# A nanobody against an archaeal RelE/StbE toxin

The surface this nanobody covers is a patch of strands bordered by loops and helices. It belongs to an archaeal mRNA interferase toxin of the RelE/StbE family, part of a type II toxin-antitoxin system.

Target: MSFKILLHPKAKEFLEKVDNESKRRFKNKIKELTHHPNKGKRLKYSNFWSLRVGDYRVIYEIDEEKKRVIILFIGHRKSVYDDFSKLF

Starting nanobody: EVQLVESGGGVVQPGGSLRLSCVASRISLDFNIMAWYRQTPGNQRDWLATIASSGRTYYADSVKGRFTVSRDNAKNTVYLQMNSLRPEDTALYYCRDLIELYWGQGTLVTVSS

Folding the sequences together gives this model.
Amino acid sequence: MSFKILLHPKAKEFLEKVDNESKRRFKNKIKELTHHPNKGKRLKYSNFWSLRVGDYRVIYEIDEEKKRVIILFIGHRKSVYDDFSKLF
Amino acid sequence: EVQLVESGGGVVQPGGSLRLSCVASRISLDFNIMAWYRQTPGNQRDWLATIASSGRTYYADSVKGRFTVSRDNAKNTVYLQMNSLRPEDTALYYCRDLIELYWGQGTLVTVSS
């Protein structure tokens, strides 16, 4: 089963600002979600997911109905979960 | 820049209903996470409800079953349907973009007999 990867503009901005080696590393890890959308860690009491890329975390949702993985934002591990906790 | 404009607040009797609207500009709701908060004088803003980019909804225990968040992507609008209103629901209600972290200006709801 294949999922389409969609990037929120904020996540796209992040990828455009990092160096080419980092950009490739993020893109390779995100591409794994095409066939393995549950590869990340499910964040408690929600349907939000976190995929680790070095010291960064890729926050995403899985839309099973439309077969989409929606990349919401990318943040450093030290701050990303504080930002995520504000969603609730 | 992103702008969020709430409306639909007013004065209502206990047990009544109101529907709040939040019109967003310069963002697409299809990829965004939107939430409603409320604030009483002297207190922090309290989270009420979230509608995720997938359309999935989440509610604080204090409003679960009484409030419903929804959206209309064609109108770029998020709604909060508030039923069975109580005096303690009196507050300034805000919508928020949880990805870009913008706040609206707020709309006042007063529940009094």
């Amino acid at each position: 089963m294949s999922f389409k990867i969609l990037l929120h503009p904020k996540a796209k901005e992040f990828l455009e600002k990092v160096d080419n080696e980092s950009k490739r590393r993020f893109k390779n890890k995100i591409k794994e979600l095409t066939h393995h959308p549950n590869k990340g860690k499910r964040l408690k009491y929600s349907n939000f997911w976190s995929l680790r890329v070095g010291d960064y975390r890729v926050i995403y949702e899985i839309d099973e109905e439309k077969k989409r993985v929606i990349i919401l934002f990318i943040g450093h591990r030290k701050s990303v979960y504080d930002d995520f906790s504000k969603l609730f | 820049e992103v702008q969020l404009v709430e409306s639909g607040g007013g004065v209502v009797q206990p047990g009544g209903s109101l529907r709040l609207s939040c019109v967003a500009s310069r963002i697409s709701l299809d990829f965004n996470i939107m939430a409603w908060y409320r604030q009483t004088p002297g207190n922090q803003r309290d989270w009420l409800a979230t509608i995720a980019s997938s359309g999935r909804t989440y509610y604080a225990d204090s409003v679960k079953g009484r409030f419903t968040v929804s959206r209309d992507n064609a109108k770029n609008t998020v709604y909060l349907q508030m039923n069975s209103l109580r005096p303690e629901d009196t507050a300034l209600y805000y919508c928020r973009d949880l990805i870009e972290l913008y706040w609206g200006q707020g709309t006042l709801v007063t529940v009094s007999s």

All structures and outcomes here come from calculation, not experiment. Each mutant is built on the incumbent, the best design so far, and compared with it. Numbering is sequential along each chain, and residues are the binder's unless assigned to the target.

## Mutant 1

Is it an upgrade to put asparagine in place of Asp30, aspartate in place of Thr50 and leucine in place of Ile99?

No, a large predicted downgrade. In the incumbent, Asp30 grazes target Arg68, Thr50 hydrogen-bonds to the backbone of target Leu87, and Ile99 lies against target His8, Lys10, Leu72 and Phe73. The mutant has no reliable pose. Aspartate may suit that backbone contact poorly, but no swap is isolated.

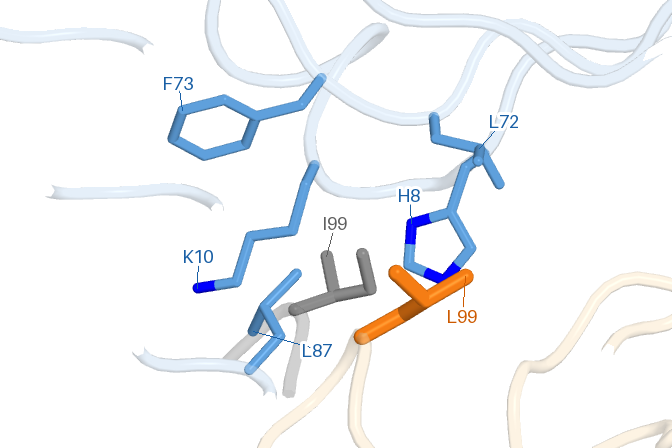
Leucine (orange) in place of Ile99 (gray), with target His8, Lys10, Leu72 and Phe73 (blue). Dashes in these pictures mark polar contacts in a single prediction; some don't hold up in repeat predictions, and the text doesn't count them.

## Mutant 2

Does lysine in place of Ile33 make a poorer binder?

Yes, a far poorer one is predicted. Ile33, in CDR1, rests on target Phe48, Leu72 and Leu87. The mutant cannot be placed confidently, plausibly because this greasy patch offers a charge little compensation for losing water.

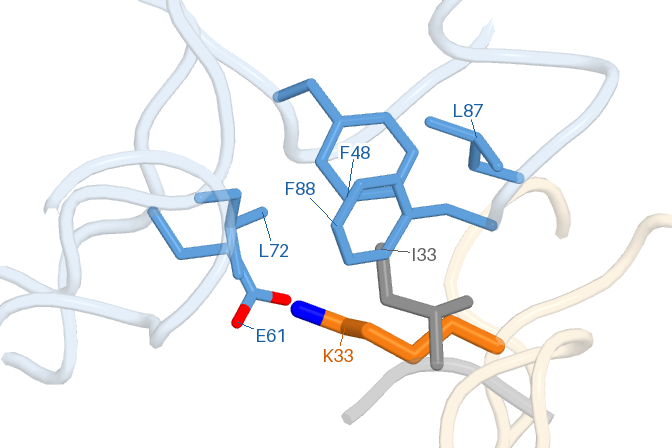
Lysine in place of Ile33, with target Phe48, Leu72 and Leu87.

## Mutant 3

Which way does binding move with histidine in place of Asn32?

Downward: predicted binding deteriorates. Asn32, in CDR1, only brushes target His8. A ring may be too bulky here, but with the new pose uncertain, the contacts do not settle it.

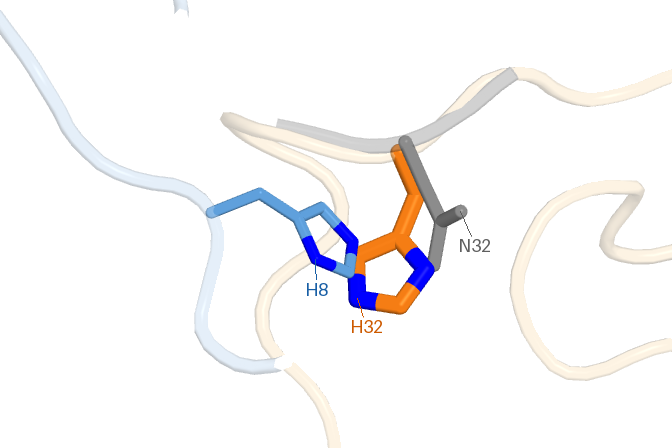
Histidine in place of Asn32, with target His8.

## Mutant 4

Do threonine in place of Ala52, lysine in place of Arg56 and leucine in place of Glu100 make the binder stickier?

Yes, stickier by prediction, and this becomes the incumbent. In CDR2, Thr52 keeps the contact with target Phe48 and adds a hydrogen bond to target Glu61, while Lys56 still meets target Asn47. In CDR3, Leu100 trades a salt bridge with target Lys10 for packing against target His8 and Lys10. Together these seem to outweigh losses elsewhere, including Thr50's hydrogen bond.

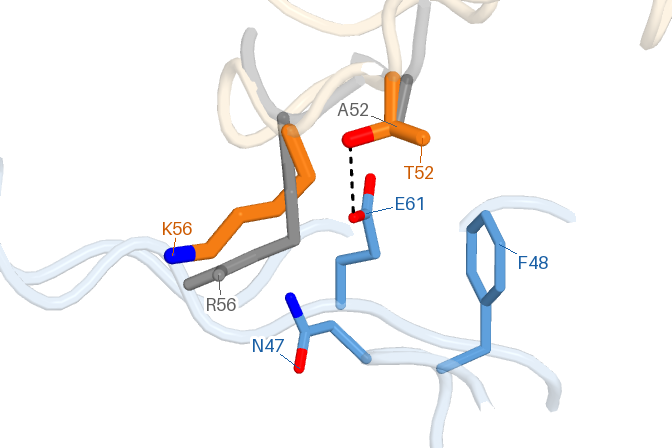
Threonine in place of Ala52 and lysine in place of Arg56, with target Asn47, Phe48 and Glu61.

## Mutant 5

Are lysine in place of Thr52, aspartate in place of Ser54 and phenylalanine in place of Leu98 an upgrade?

No, a steep computed downgrade, with no dependable pose. Thr52 and Ser54 both hydrogen-bond to target Glu61, and Leu98 touches target Leu87. Among several possible causes, Asp54 could be repelled by target Glu61 and Asp63.

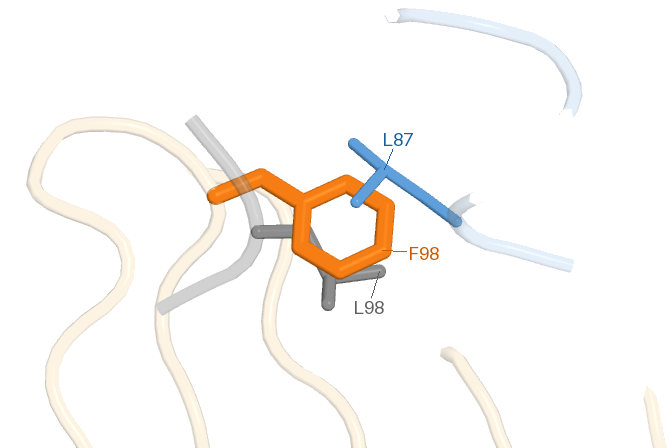
Phenylalanine in place of Leu98, overlaid on the incumbent's pose, with target Leu87.

## Mutant 6

Is the binder poorer with aspartate in place of Thr52, asparagine in place of Ser53 and isoleucine in place of Leu98?

Yes, much poorer as modelled, and its position is unresolved. Two hydroxyls that bond to target Glu61 disappear, and a like charge arrives beside it. Reshaping the contact with target Leu87 may also cost something.

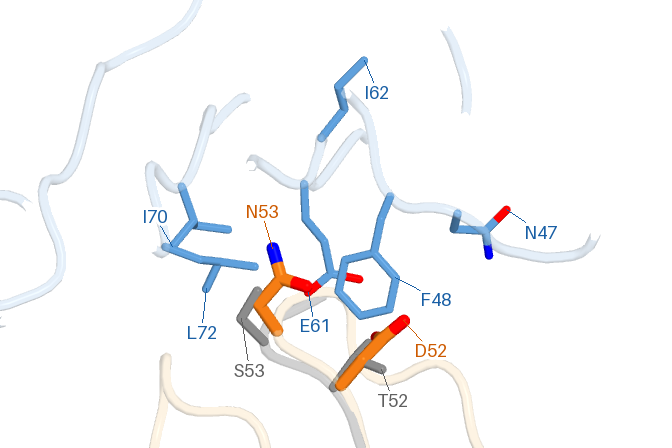
Aspartate in place of Thr52 and asparagine in place of Ser53, overlaid on the incumbent's pose, with target Phe48, Glu61 and Ile70.

## Mutant 7

In which direction does tyrosine in place of Ser53 take binding?

Sharply downward, by prediction. Ser53 holds target Glu61 through both backbone and side chain while sitting against target Ile70. No trustworthy pose emerges, suggesting that the ring does not fit this space.

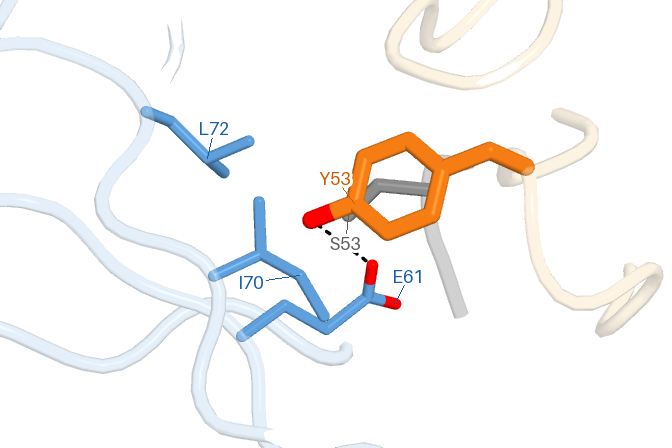
Tyrosine in place of Ser53, with target Glu61, Ile70 and Leu72.

## Mutant 8

Do arginine in place of Phe31 and leucine in place of Tyr58 make the binder stickier?

No, it is expected to be far less sticky, and its pose is uncertain. Phe31 covers target His8, Pro9 and Ile70, whereas Tyr58 makes only glancing contacts. Charge on that largely nonpolar patch is a plausible cause.

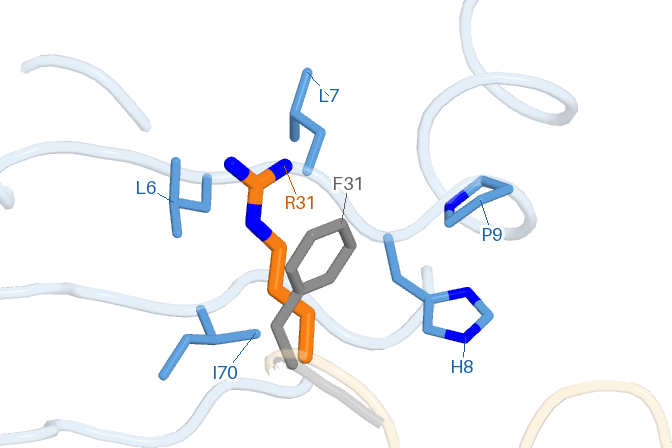
Arginine in place of Phe31, overlaid on the incumbent's pose, with target His8, Pro9 and Ile70.

## Mutant 9

Are asparagine in place of Ser53, isoleucine in place of Leu98 and asparagine in place of Ile99 an upgrade?

No, a large predicted downgrade, without a settled pose. Ser53's hydroxyl is lost to target Glu61, the side chain on target Leu87 changes shape, and the one on target His8, Lys10 and Phe73 turns polar. CDR2 and CDR3 may both lose their grip.

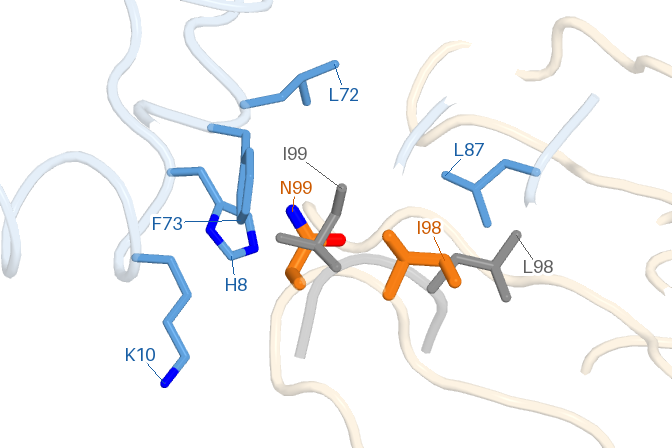
Isoleucine in place of Leu98 and asparagine in place of Ile99, with target His8, Phe73 and Leu87.

## Mutant 10

Do glutamate in place of Tyr58 and phenylalanine in place of Arg96 make a poorer binder?

Yes, far poorer as computed, with no credible placement. Tyr58 skims target Tyr45, Ser46, Asn47 and Phe88, and Arg96, in CDR3, has no lasting target contact. Such light contacts do not explain the drop.

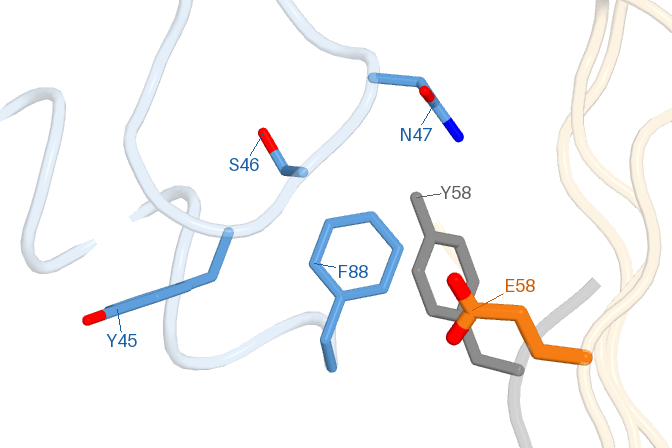
Glutamate in place of Tyr58, with target Tyr45, Ser46, Asn47 and Phe88.

## Mutant 11

Which way does binding go with valine in place of Ile33, leucine in place of Tyr58 and tyrosine in place of Leu98?

Downward: modelled binding weakens. The shorter Val33 keeps target Leu72 but loses target Phe48, Leu58 settles on target Phe88, and Tyr98 stays on target Leu87. The hydrophobic fit may be worse overall, though no single swap can be blamed.

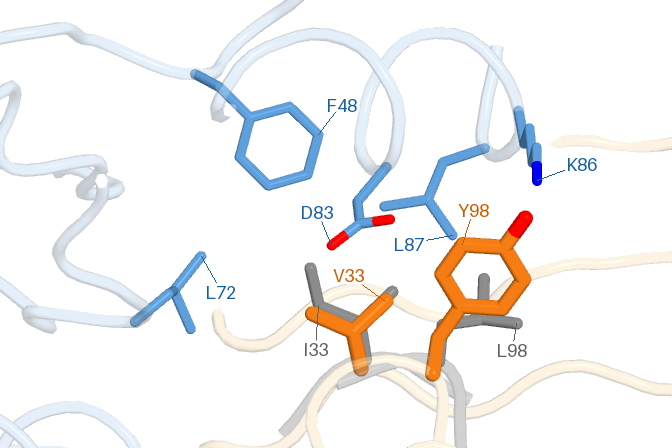
Valine in place of Ile33 and tyrosine in place of Leu98, with target Phe48, Leu72 and Leu87.

## Mutant 12

Is the binder stickier with tyrosine in place of Phe31, asparagine in place of Ser54 and isoleucine in place of Leu98?

No, less sticky by prediction. Tyr31 meets target His8, Pro9 and Ile70 more loosely, while Ile98 keeps target Leu87. Asn54 bonds to the backbone of target Ile62 but gives up both hydrogen bonds to target Glu61, perhaps a poor exchange.

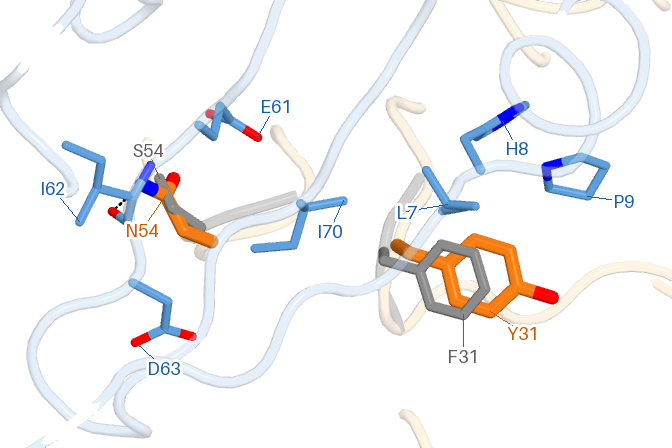
Tyrosine in place of Phe31 and asparagine in place of Ser54, with target His8, Glu61, Ile62 and Ile70.

## Mutant 13

Are alanine in place of Ser54 and leucine in place of Ile99 an upgrade?

Yes, a predicted upgrade, and both carry forward. Ala54 retains the backbone hydrogen bond to target Glu61, so the hydroxyl appears dispensable. Leu99 keeps target His8 and Phe73 and adds target Leu72 and Leu87, possibly filling that hydrophobic patch better. Its presence here points suspicion at the other swaps in mutant 1, although the background differs.

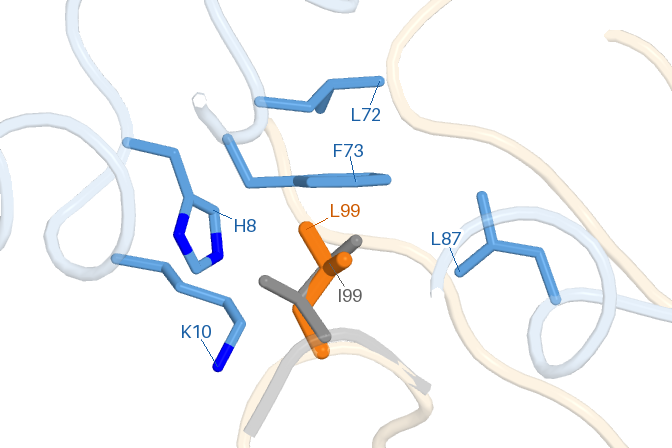
Leucine in place of Ile99, with target His8, Leu72, Phe73 and Leu87.

## Mutant 14

Is the binder poorer with valine in place of Leu29, threonine in place of Asn32 and valine in place of Ile33?

No, it is predicted to be better and becomes the incumbent. Position 29 still lacks a steady contact, Thr32 preserves a hydrogen bond to target His8, and Val33 only grazes target Leu72 and Leu87. The benefit may be indirect: Asp30 gains a backbone hydrogen bond to target Arg68, Trp47 meets target Phe88, and Thr50 regains its bond to target Leu87.

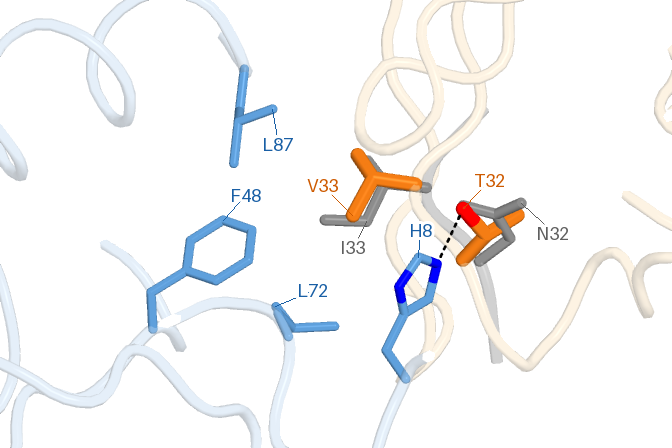
Threonine in place of Asn32 and valine in place of Ile33, with target His8, Phe48, Leu72 and Leu87.

## Mutant 15

Which way does isoleucine in place of Phe31 move binding?

Upward: computed binding improves, and the swap is kept. Phe31 presses on target Leu6, Leu7, His8 and Ile70. Ile31 touches these lightly, along with target Pro9, Arg68 and Leu72, while Val33 reaches target Phe48. The smaller side chain may let CDR1 seat better, despite losses that include Asp30's salt bridge to target Lys66.

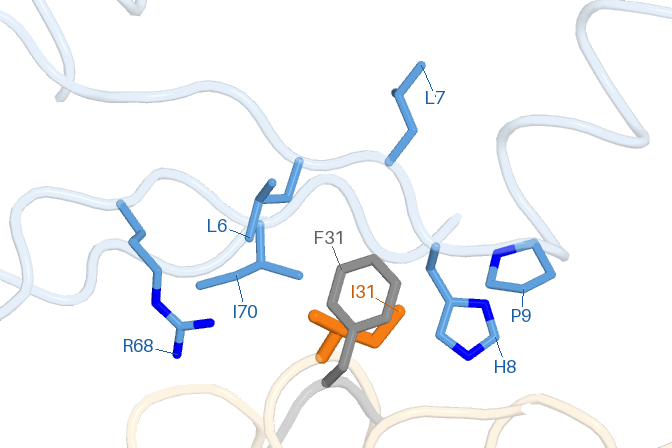
Isoleucine in place of Phe31, with target Leu6, Leu7, His8 and Ile70.

## Mutant 16

Do serine in place of Ile27 and threonine in place of Ser53 make the binder stickier?

No, far less sticky as modelled, with no firm pose. Ile27 lies on target His8 and Pro9, which serine would cover less well. Threonine keeps a hydroxyl for target Glu61, but its extra methyl may crowd target Ile70. Either swap could be responsible.

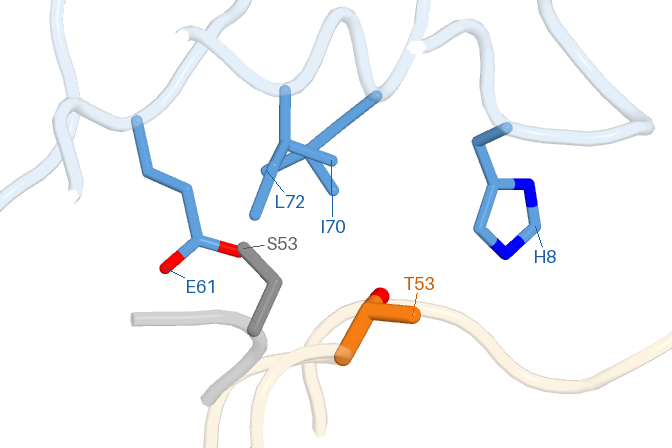
Threonine in place of Ser53, with target Glu61, Ile70 and Leu72.

## Mutant 17

Are glutamate in place of Ser53, glycine in place of Ala54 and methionine in place of Tyr58 an upgrade?

No, a large predicted downgrade, and the pose is unresolved. Glutamate would put a like charge beside target Glu61, glycine may loosen the backbone that bonds to it, and methionine removes the ring resting on target Phe88.

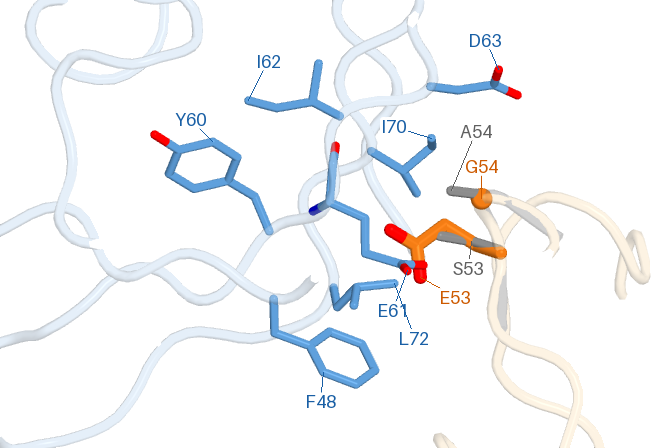
Glutamate in place of Ser53 and glycine in place of Ala54, overlaid on the incumbent's pose, with target Glu61, Asp63 and Ile70.

## Mutant 18

Do threonine in place of Ile31 and lysine in place of Ser53 make a poorer binder?

Yes, a far poorer one is expected, with no reliable placement. Lysine complements target Glu61 in charge but is probably too long for serine's niche. Threonine also brings polarity to the patch around target Leu6 and Ile70.

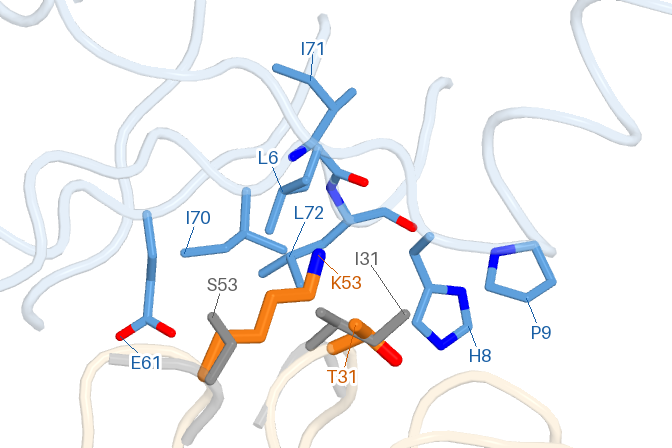
Threonine in place of Ile31 and lysine in place of Ser53, with target Leu6, His8, Glu61 and Ile70.

## What does this target want from a binder?

The best design is mutant 15, which also carries the swaps of mutants 4, 13 and 14. It is predicted to bind far better than the start, with a confidently modelled interface.

Final nanobody: EVQLVESGGGVVQPGGSLRLSCVASRISVDITVMAWYRQTPGNQRDWLATITSAGKTYYADSVKGRFTVSRDNAKNTVYLQMNSLRPEDTALYYCRDLLLLYWGQGTLVTVSS

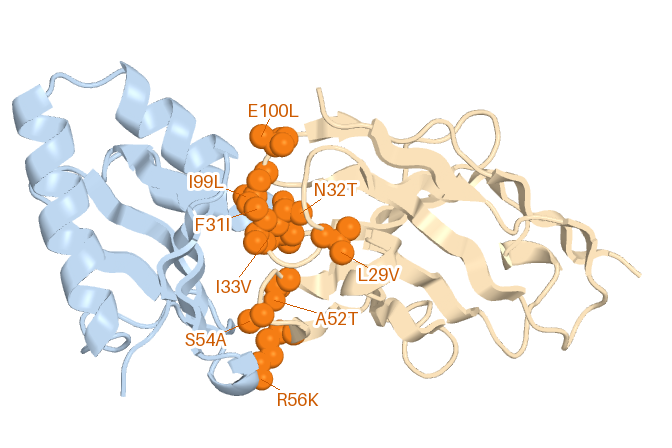
The final complex, with the target pale blue, the binder pale orange and side chains that differ from the start as orange spheres.

The predictions favor small, uncharged CDR2 residues around target Glu61: Thr52 and Ser53 offer hydroxyls, and Ser53 and Ala54 offer backbone hydrogen bonds. Every mutant that replaces Ser53 fares far worse, though only tyrosine is tested alone.

Elsewhere they mostly favor aliphatic side chains. Leu98, Leu99 and Leu100 together cover target His8, Leu72, Phe73 and Leu87. In CDR1, Ile27 and Ile31 lie by target His8 and Pro9, and Val33 meets target Phe48. Asp30 pairs with target Arg68, Thr32 bonds to target His8, and Tyr58 supplies a ring for target Phe88.

They disfavor bulk at position 53, acids near target Glu61 and Asp63, and charged or polar side chains at positions 31, 33 and 99. Much of this rests on combined swaps, so the pattern is firmer than the case for any one residue.